Side-chain changes in a minibinder against a gluconate 2-dehydrogenase subunit 3 family protein

The binder covers a largely helical, hydrophobic surface, edged with charged residues, on a gluconate 2-dehydrogenase subunit 3 family protein from unclassified Acidobacteriota. All structures and binding effects here are computed, and none is measured.

Target: MDRREAIRLLATAAGLSLVPPQLRALLREARAEVGDLPALRTLDAHQNEIVTTMAEMIIPATETPGAKAARVNEFIDLILTEWCNDEERTRFLHGLTDADARSGKLFGKDFVGCAPDQQTEILTALDDEMMREAEALKYAARDYRGSPSHPEKNFFYMMKHLTLTGYYTSQIGAEQELHFQMFPGHFDGCVPVTEATGAGE

Starting binder, 81 residues: DSRFKSFEEVLESVRILEKLFGDDPKILFFFLRELYRKFKKEFNSEEGKIFSDSDYREIKKRIKKIFKKYNYDPDSFFDSV

Modelled complex:
């Protein structure tokens, strides 16, 4: 996990910890109802295996449960089904096909059939491409006020965003959020000017 | 006790959802629909007597403004609730 990913993870968790308890309960309840759906509606079985594997690589089980235990794949399926238009949905599903194509070219197997270090190589390439696209957008945003500041059409950007949100709004992830909020005052002294200036970040 | 205590809490909840999820409008819309469904359910209940008809109009107006901000059509949202 690179520094930018660690910072975004911390910001997501910190943001959820500042949410009033009533709203946190609503988010958790809404998220829990995703698990009440009888079956996936957009992802087929193979696509679901790819999504589940990628989500667990983004937020792995450690001493605490990972994205698979939080059923992040079901949250992703709901968003693809109900909140994506045809172009957005097709773009995401093509990203899953692309992961298989890359895996086939490099290792002679589909993505889920690759060894963990081979899967890591695929995700590292996807993440590097996303980060280069994000950097290009930062230059454009500095020159033109209306430019997008995030690579919103990039498959892996969407995959990571859905994974982080699906995790930290789940019951399992919300419990980790509480542990994450320990000494807010101590971080205030370490953050402000260097990170706030955004010199090429 | 998950019920809204005031309409100010409802509007604050909308603002917080925008802050948390504005970078991915699809996620924002998912949670916004659930917040709106919760508001509607409470508005129609005995506890919803703390809310006025103008409160109901105001949250609808606020949600429409959010959809327009992200260049999405709010009609599908309201058809789904």

Each mutant is made from, and compared with, the best design so far. Substitutions are always in the binder.

Leu35, in the binder's second helix, grazes target Leu26. Does the Leu35→Arg mutant lose affinity?

Prediction: Yes, a great deal. No reliable bound arrangement emerges, so contacts cannot explain the loss. A charge may be unwelcome beside this hydrophobic surface, or may disturb the binder's fold.

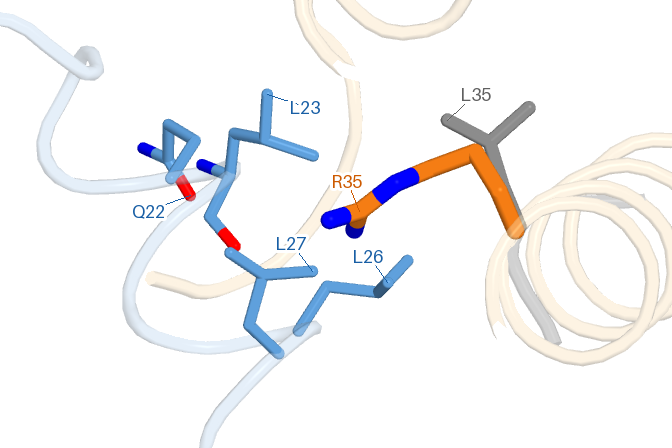
Leu35→Arg overlaid on the earlier pose near target Leu23, Leu26 and Leu27, with the old side chain gray, the new one orange and target residues blue. Dashes in these pictures mark polar contacts in a single prediction; the discussion ignores those that don't recur across predictions.

Binder Asp24, in a loop, only brushes target His161. How does Asp24→Gln affect the thermodynamic favourability of binding?

Prediction: It goes up, and the substitution is kept. Gln24 packs against His161, while binder Asp23 gains a hydrogen bond to target Tyr157. The longer, neutral side chain probably reaches the surface more comfortably.

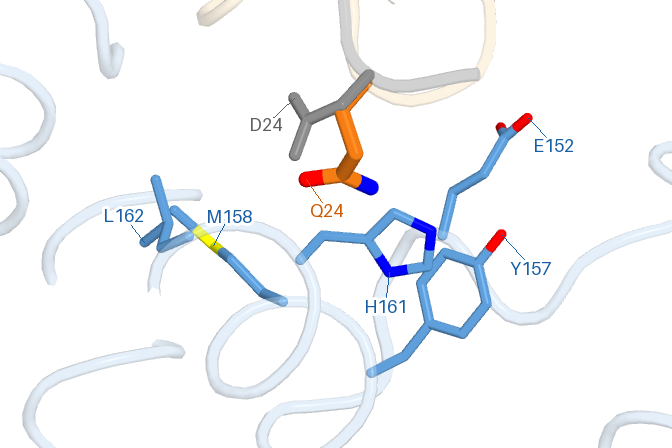
Asp24→Gln with target Tyr157, Met158 and His161.

Arg33, in the binder's second helix, forms a salt bridge with target Glu82 and rests on target Trp83. Does the Arg33→Phe mutant bind more tightly?

Prediction: No, binding is far weaker, and the complex cannot be modelled with confidence. A flexible, positive side chain may suit this acidic edge better than a rigid hydrophobic ring.

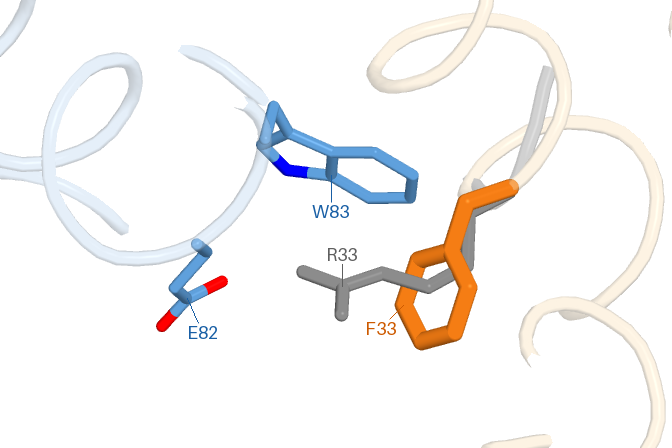
Arg33→Phe overlaid on the earlier pose, with target Glu82 and Trp83.

Binder Glu34 touches target Ala30 and lies near the like-charged target Glu33. Ser80, in the binder's fourth helix, makes no lasting contact. Would Glu34→His with Ser80→Lys change binding?

Prediction: Yes, it strengthens, and both are kept. His34 retains the Ala30 contact and hydrogen-bonds to Glu33. Lys80 packs against target Glu82 and Trp83 and hydrogen-bonds to the Glu82 backbone. Relieved repulsion and added reach could each contribute.

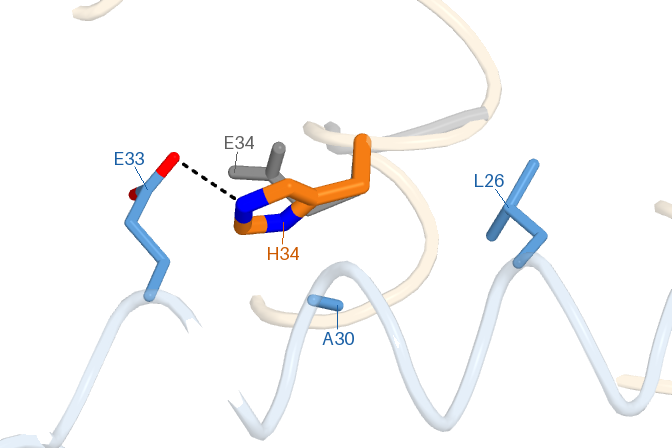
Glu34→His with target Leu26, Ala30 and Glu33.

Ile27, early in the binder's second helix, sits against target His161, Leu162 and Thr165. What does Ile27→Trp do to affinity?

Prediction: It reduces it sharply. Trp27 adds contacts with target Ile79 and Met158 and a hydrogen bond to Thr165, but the neighbouring binder loop loses hydrogen bonds to target Tyr157 and Glu152. The bulky ring probably displaces that loop.

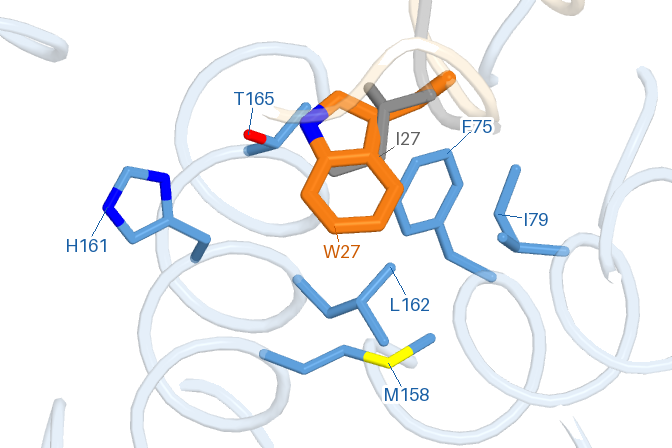
Ile27→Trp with target Ile79, Met158, His161, Leu162 and Thr165.

Binder Phe31, in the second helix, spans target Leu27, Ala30, Thr165 and Thr169, while binder Lys80 meets target Glu82 and Trp83. Does the mutant combining Phe31→Ile and Lys80→Arg lose affinity?

Prediction: Yes, heavily. Ile31 reaches only Leu27, whereas Arg80 keeps the backbone hydrogen bond and the Trp83 contact. Lost ring packing is the likelier cause, although this pair cannot separate the effects.

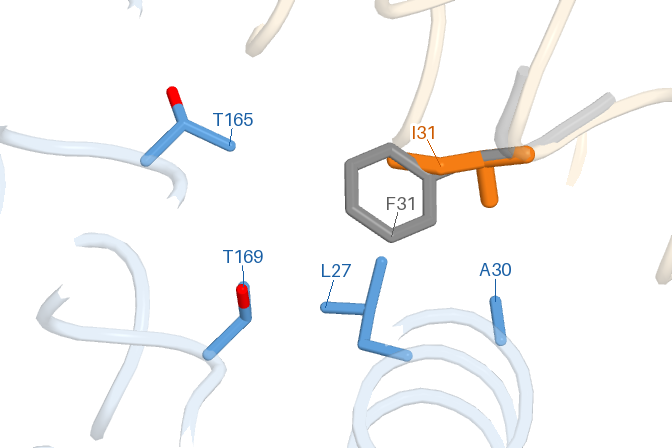
Phe31→Ile with target Leu27, Ala30, Thr165 and Thr169.

Ser2, near the binder's amino terminus, skims target Gln22. How does Ser2→Val affect the favourability of binding?

Prediction: It is essentially unaffected, and serine stays. Val2 packs against target Gln22 and Ala25, but such contacts on a probably mobile end seem to be worth little.

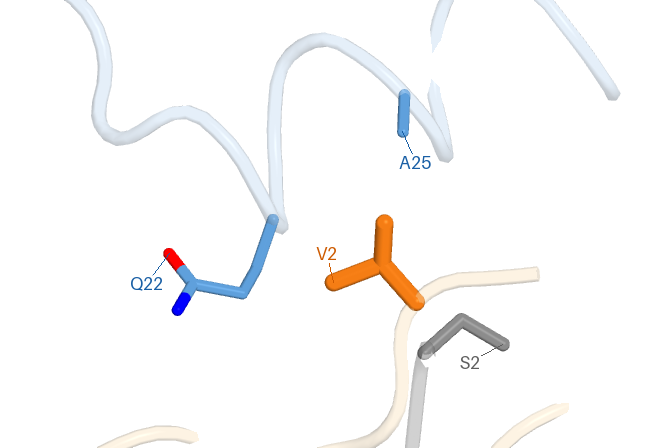
Ser2→Val with target Gln22 and Ala25.

Binder Lys26, in the second helix, lies along target Ile79, Trp83, Cys84 and Met158 and forms a salt bridge with target Glu88. Binder Ile27 touches target His161, Leu162 and Thr165. Does Lys26→His with Ile27→Met give tighter binding?

Prediction: No, binding is essentially unchanged, and neither is kept. His26 gives up Glu88, Met27 adds target Phe75, and binder Arg33 loses its salt bridge. Gains and losses may cancel, and flexible methionine apparently fits where tryptophan does not.

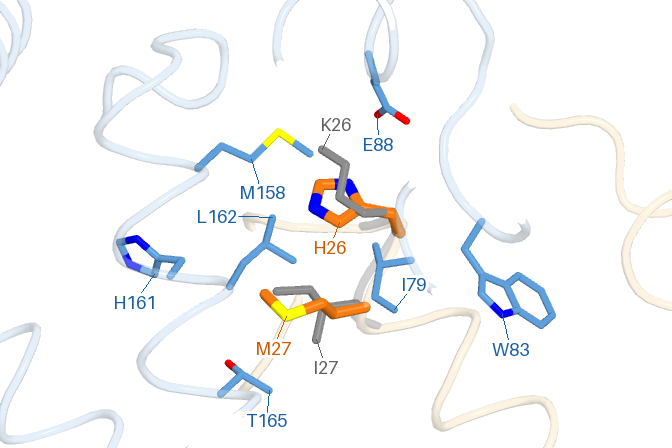
Lys26→His and Ile27→Met with target Trp83, Glu88, His161, Leu162 and Thr165.

Binder Phe31 still spans target Leu27, Ala30, Thr165 and Thr169. Would Phe31→Leu alone make any difference to binding?

Prediction: Yes, it becomes much weaker. Like isoleucine, leucine retains only Leu27 of those partners. Hydrophobicity alone seems insufficient, and the ring's reach is probably needed to bridge the target's helices.

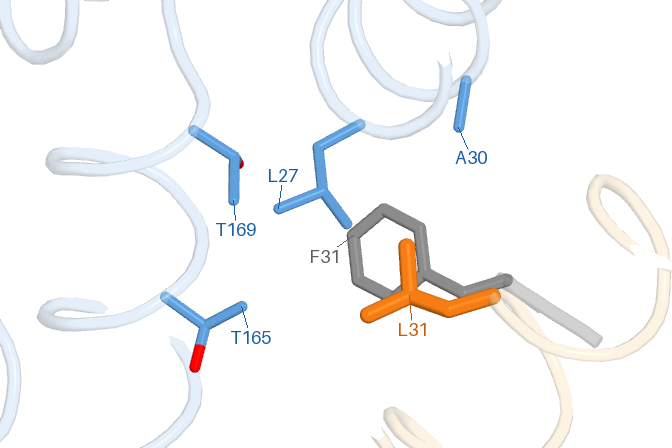
Phe31→Leu with target Leu27, Ala30, Thr165 and Thr169.

Next door, binder Phe30 nestles among target Ala30, Val34, Phe75, Leu78, Ile79 and Trp83. What does Phe30→Val do to affinity?

Prediction: It lowers it greatly. Val30 touches only Leu78 and Trp83, probably leaving much of this hydrophobic pocket unfilled.

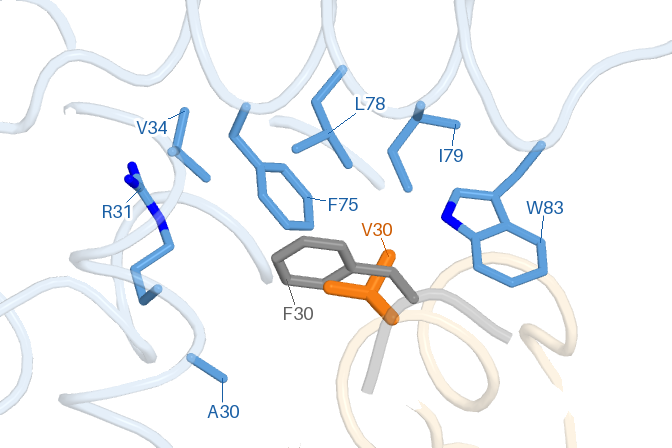
Phe30→Val with target Ala30, Val34, Phe75, Leu78, Ile79 and Trp83.

Glu9, in the binder's first helix, makes glancing contact with target Gln22, and Phe29, in its second, leans on target Trp83. Does the mutant with Glu9→Arg and Phe29→Asn lose affinity?

Prediction: Yes, it does. Arg9 finds no stable partner, while Asn29 still touches Trp83. A small polar amide may cover tryptophan less well than a ring does, but the charge reversal could also matter.

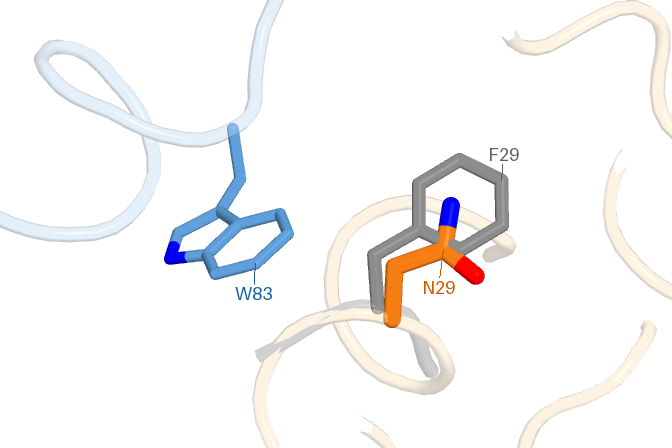
Phe29→Asn with target Trp83.

Leu17, in the binder's first helix, touches target Leu23. Binder Asp23 contacts target His150, hydrogen-bonds to target Tyr157 and sits near the like-charged target Glu152. How do Leu17→Tyr and Asp23→Glu affect the favourability of binding?

Prediction: It stays about the same, so neither is adopted. Tyr17 adds target Leu27, and Glu23 trades the Tyr157 bond for a salt bridge with target Arg8. Binder Gln24 and His34 also lose hydrogen bonds, perhaps offsetting any gain.

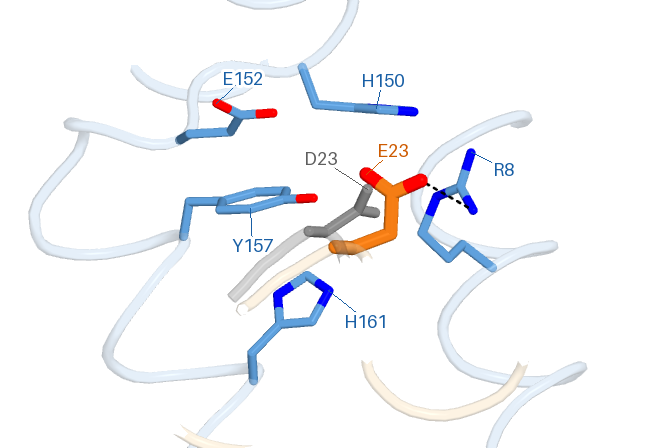
Asp23→Glu with target Arg8, His150, Glu152 and Tyr157.

Binder Lys26 and Arg33 both rest on target Trp83 and form salt bridges with target Glu88 and Glu82, respectively. Does Lys26→Arg with Arg33→Lys give tighter binding?

Prediction: Yes, and both are carried forward. Arg26 keeps the Glu88 bridge and adds a hydrogen bond to the backbone of target Glu152, while binder Asp23 gains one to target His150. Lys33 stays on Trp83 without the Glu82 bridge, which therefore seems dispensable. Arginine's branched tip may help secure this end of the helix, though neither substitution is tried alone.

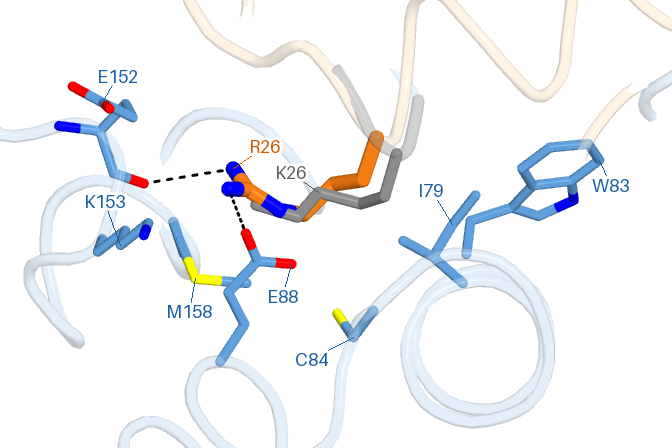
Lys26→Arg with target Ile79, Trp83, Glu88, Glu152 and Met158.

Binder Phe29 lies on target Trp83, and binder Phe30 fills the pocket running from target Val34 to Trp83. Would Phe29→Ile with Phe30→Tyr alter binding?

Prediction: Yes, it weakens greatly. Ile29 still touches Trp83. Tyr30 hydrogen-bonds to the backbone of target Ala30 but loses Val34. The hydroxyl may fit poorly in this nonpolar pocket, or the ring at binder position 29 may be missed.

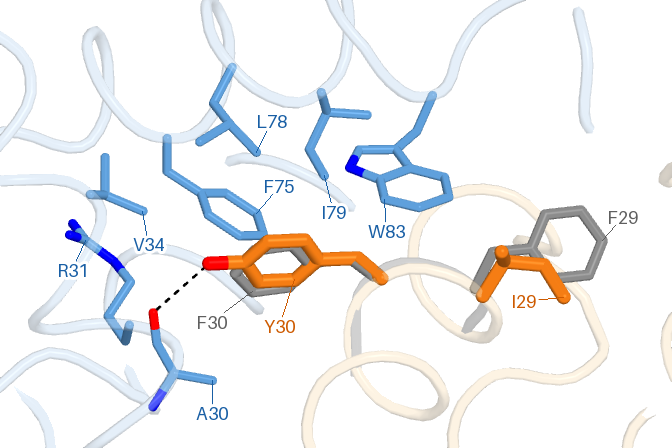
Phe30→Tyr and Phe29→Ile with target Ala30, Val34, Phe75 and Trp83.

Binder Phe29 covers target Trp83, and binder Phe31 reaches target Leu27, Ala30, Thr165 and Thr169. What do Phe29→Arg and Phe31→Ile together do to affinity?

Prediction: They reduce it severely, leaving no dependable model of the contacts. The result agrees with the earlier losses on replacing Phe31, but the share due to Arg29 is unknown.

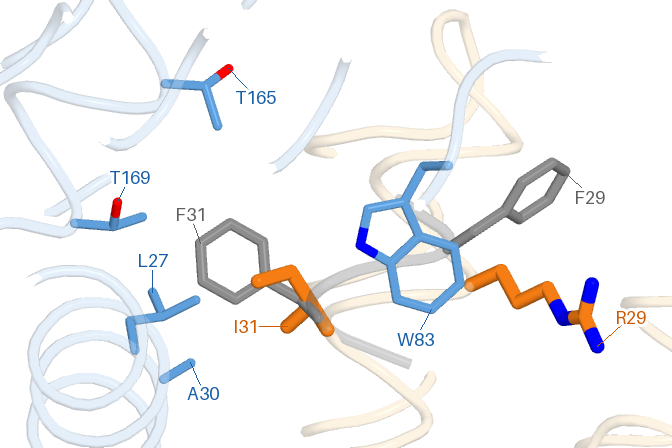
Phe31→Ile and Phe29→Arg overlaid on the earlier pose, with target Leu27, Ala30, Trp83, Thr165 and Thr169.

The best design overall carries Asp24→Gln, Lys26→Arg, Arg33→Lys, Glu34→His and Ser80→Lys. It is predicted to bind far better than the starting binder, with a confidently modelled interface.

Final binder: DSRFKSFEEVLESVRILEKLFGDQPRILFFFLKHLYRKFKKEFNSEEGKIFSDSDYREIKKRIKKIFKKYNYDPDSFFDKV

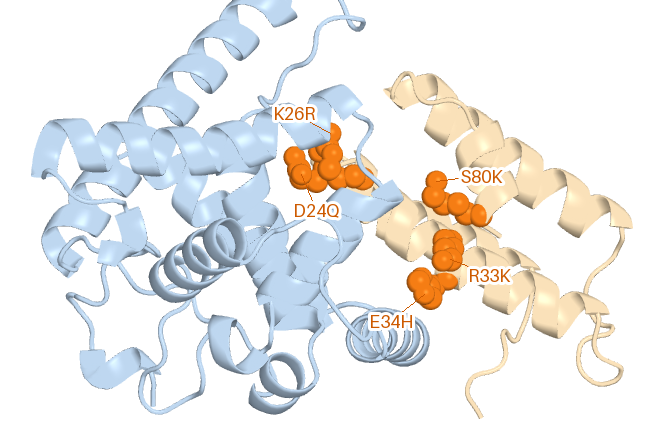
The final complex, with the target pale blue, the binder pale orange and side chains that differ from the start as orange spheres.

The predictions favor an interface built on the binder's second helix, with Phe30 filling the pocket beside target Phe75 and Ile79, and Phe31 bridging target Leu27 and Thr169. Binder position 27 suits a medium-sized hydrophobic side chain, and Leu35 is best retained. So is Phe29 on target Trp83, though it is only ever changed alongside another residue.

Around this core, they favor polar binder residues that complement the target's rim: neutral Gln24 at target His161, Arg26 at target Glu88, His34 at target Glu33, and lysines at binder positions 33 and 80 near target Glu82 and Trp83. Of these, only Gln24 earns credit on its own. They argue against shrinking Phe30 or Phe31, and against placing tryptophan at binder position 27, phenylalanine at 33 or arginine at 35. Extra contacts alone do not ensure stronger predicted binding.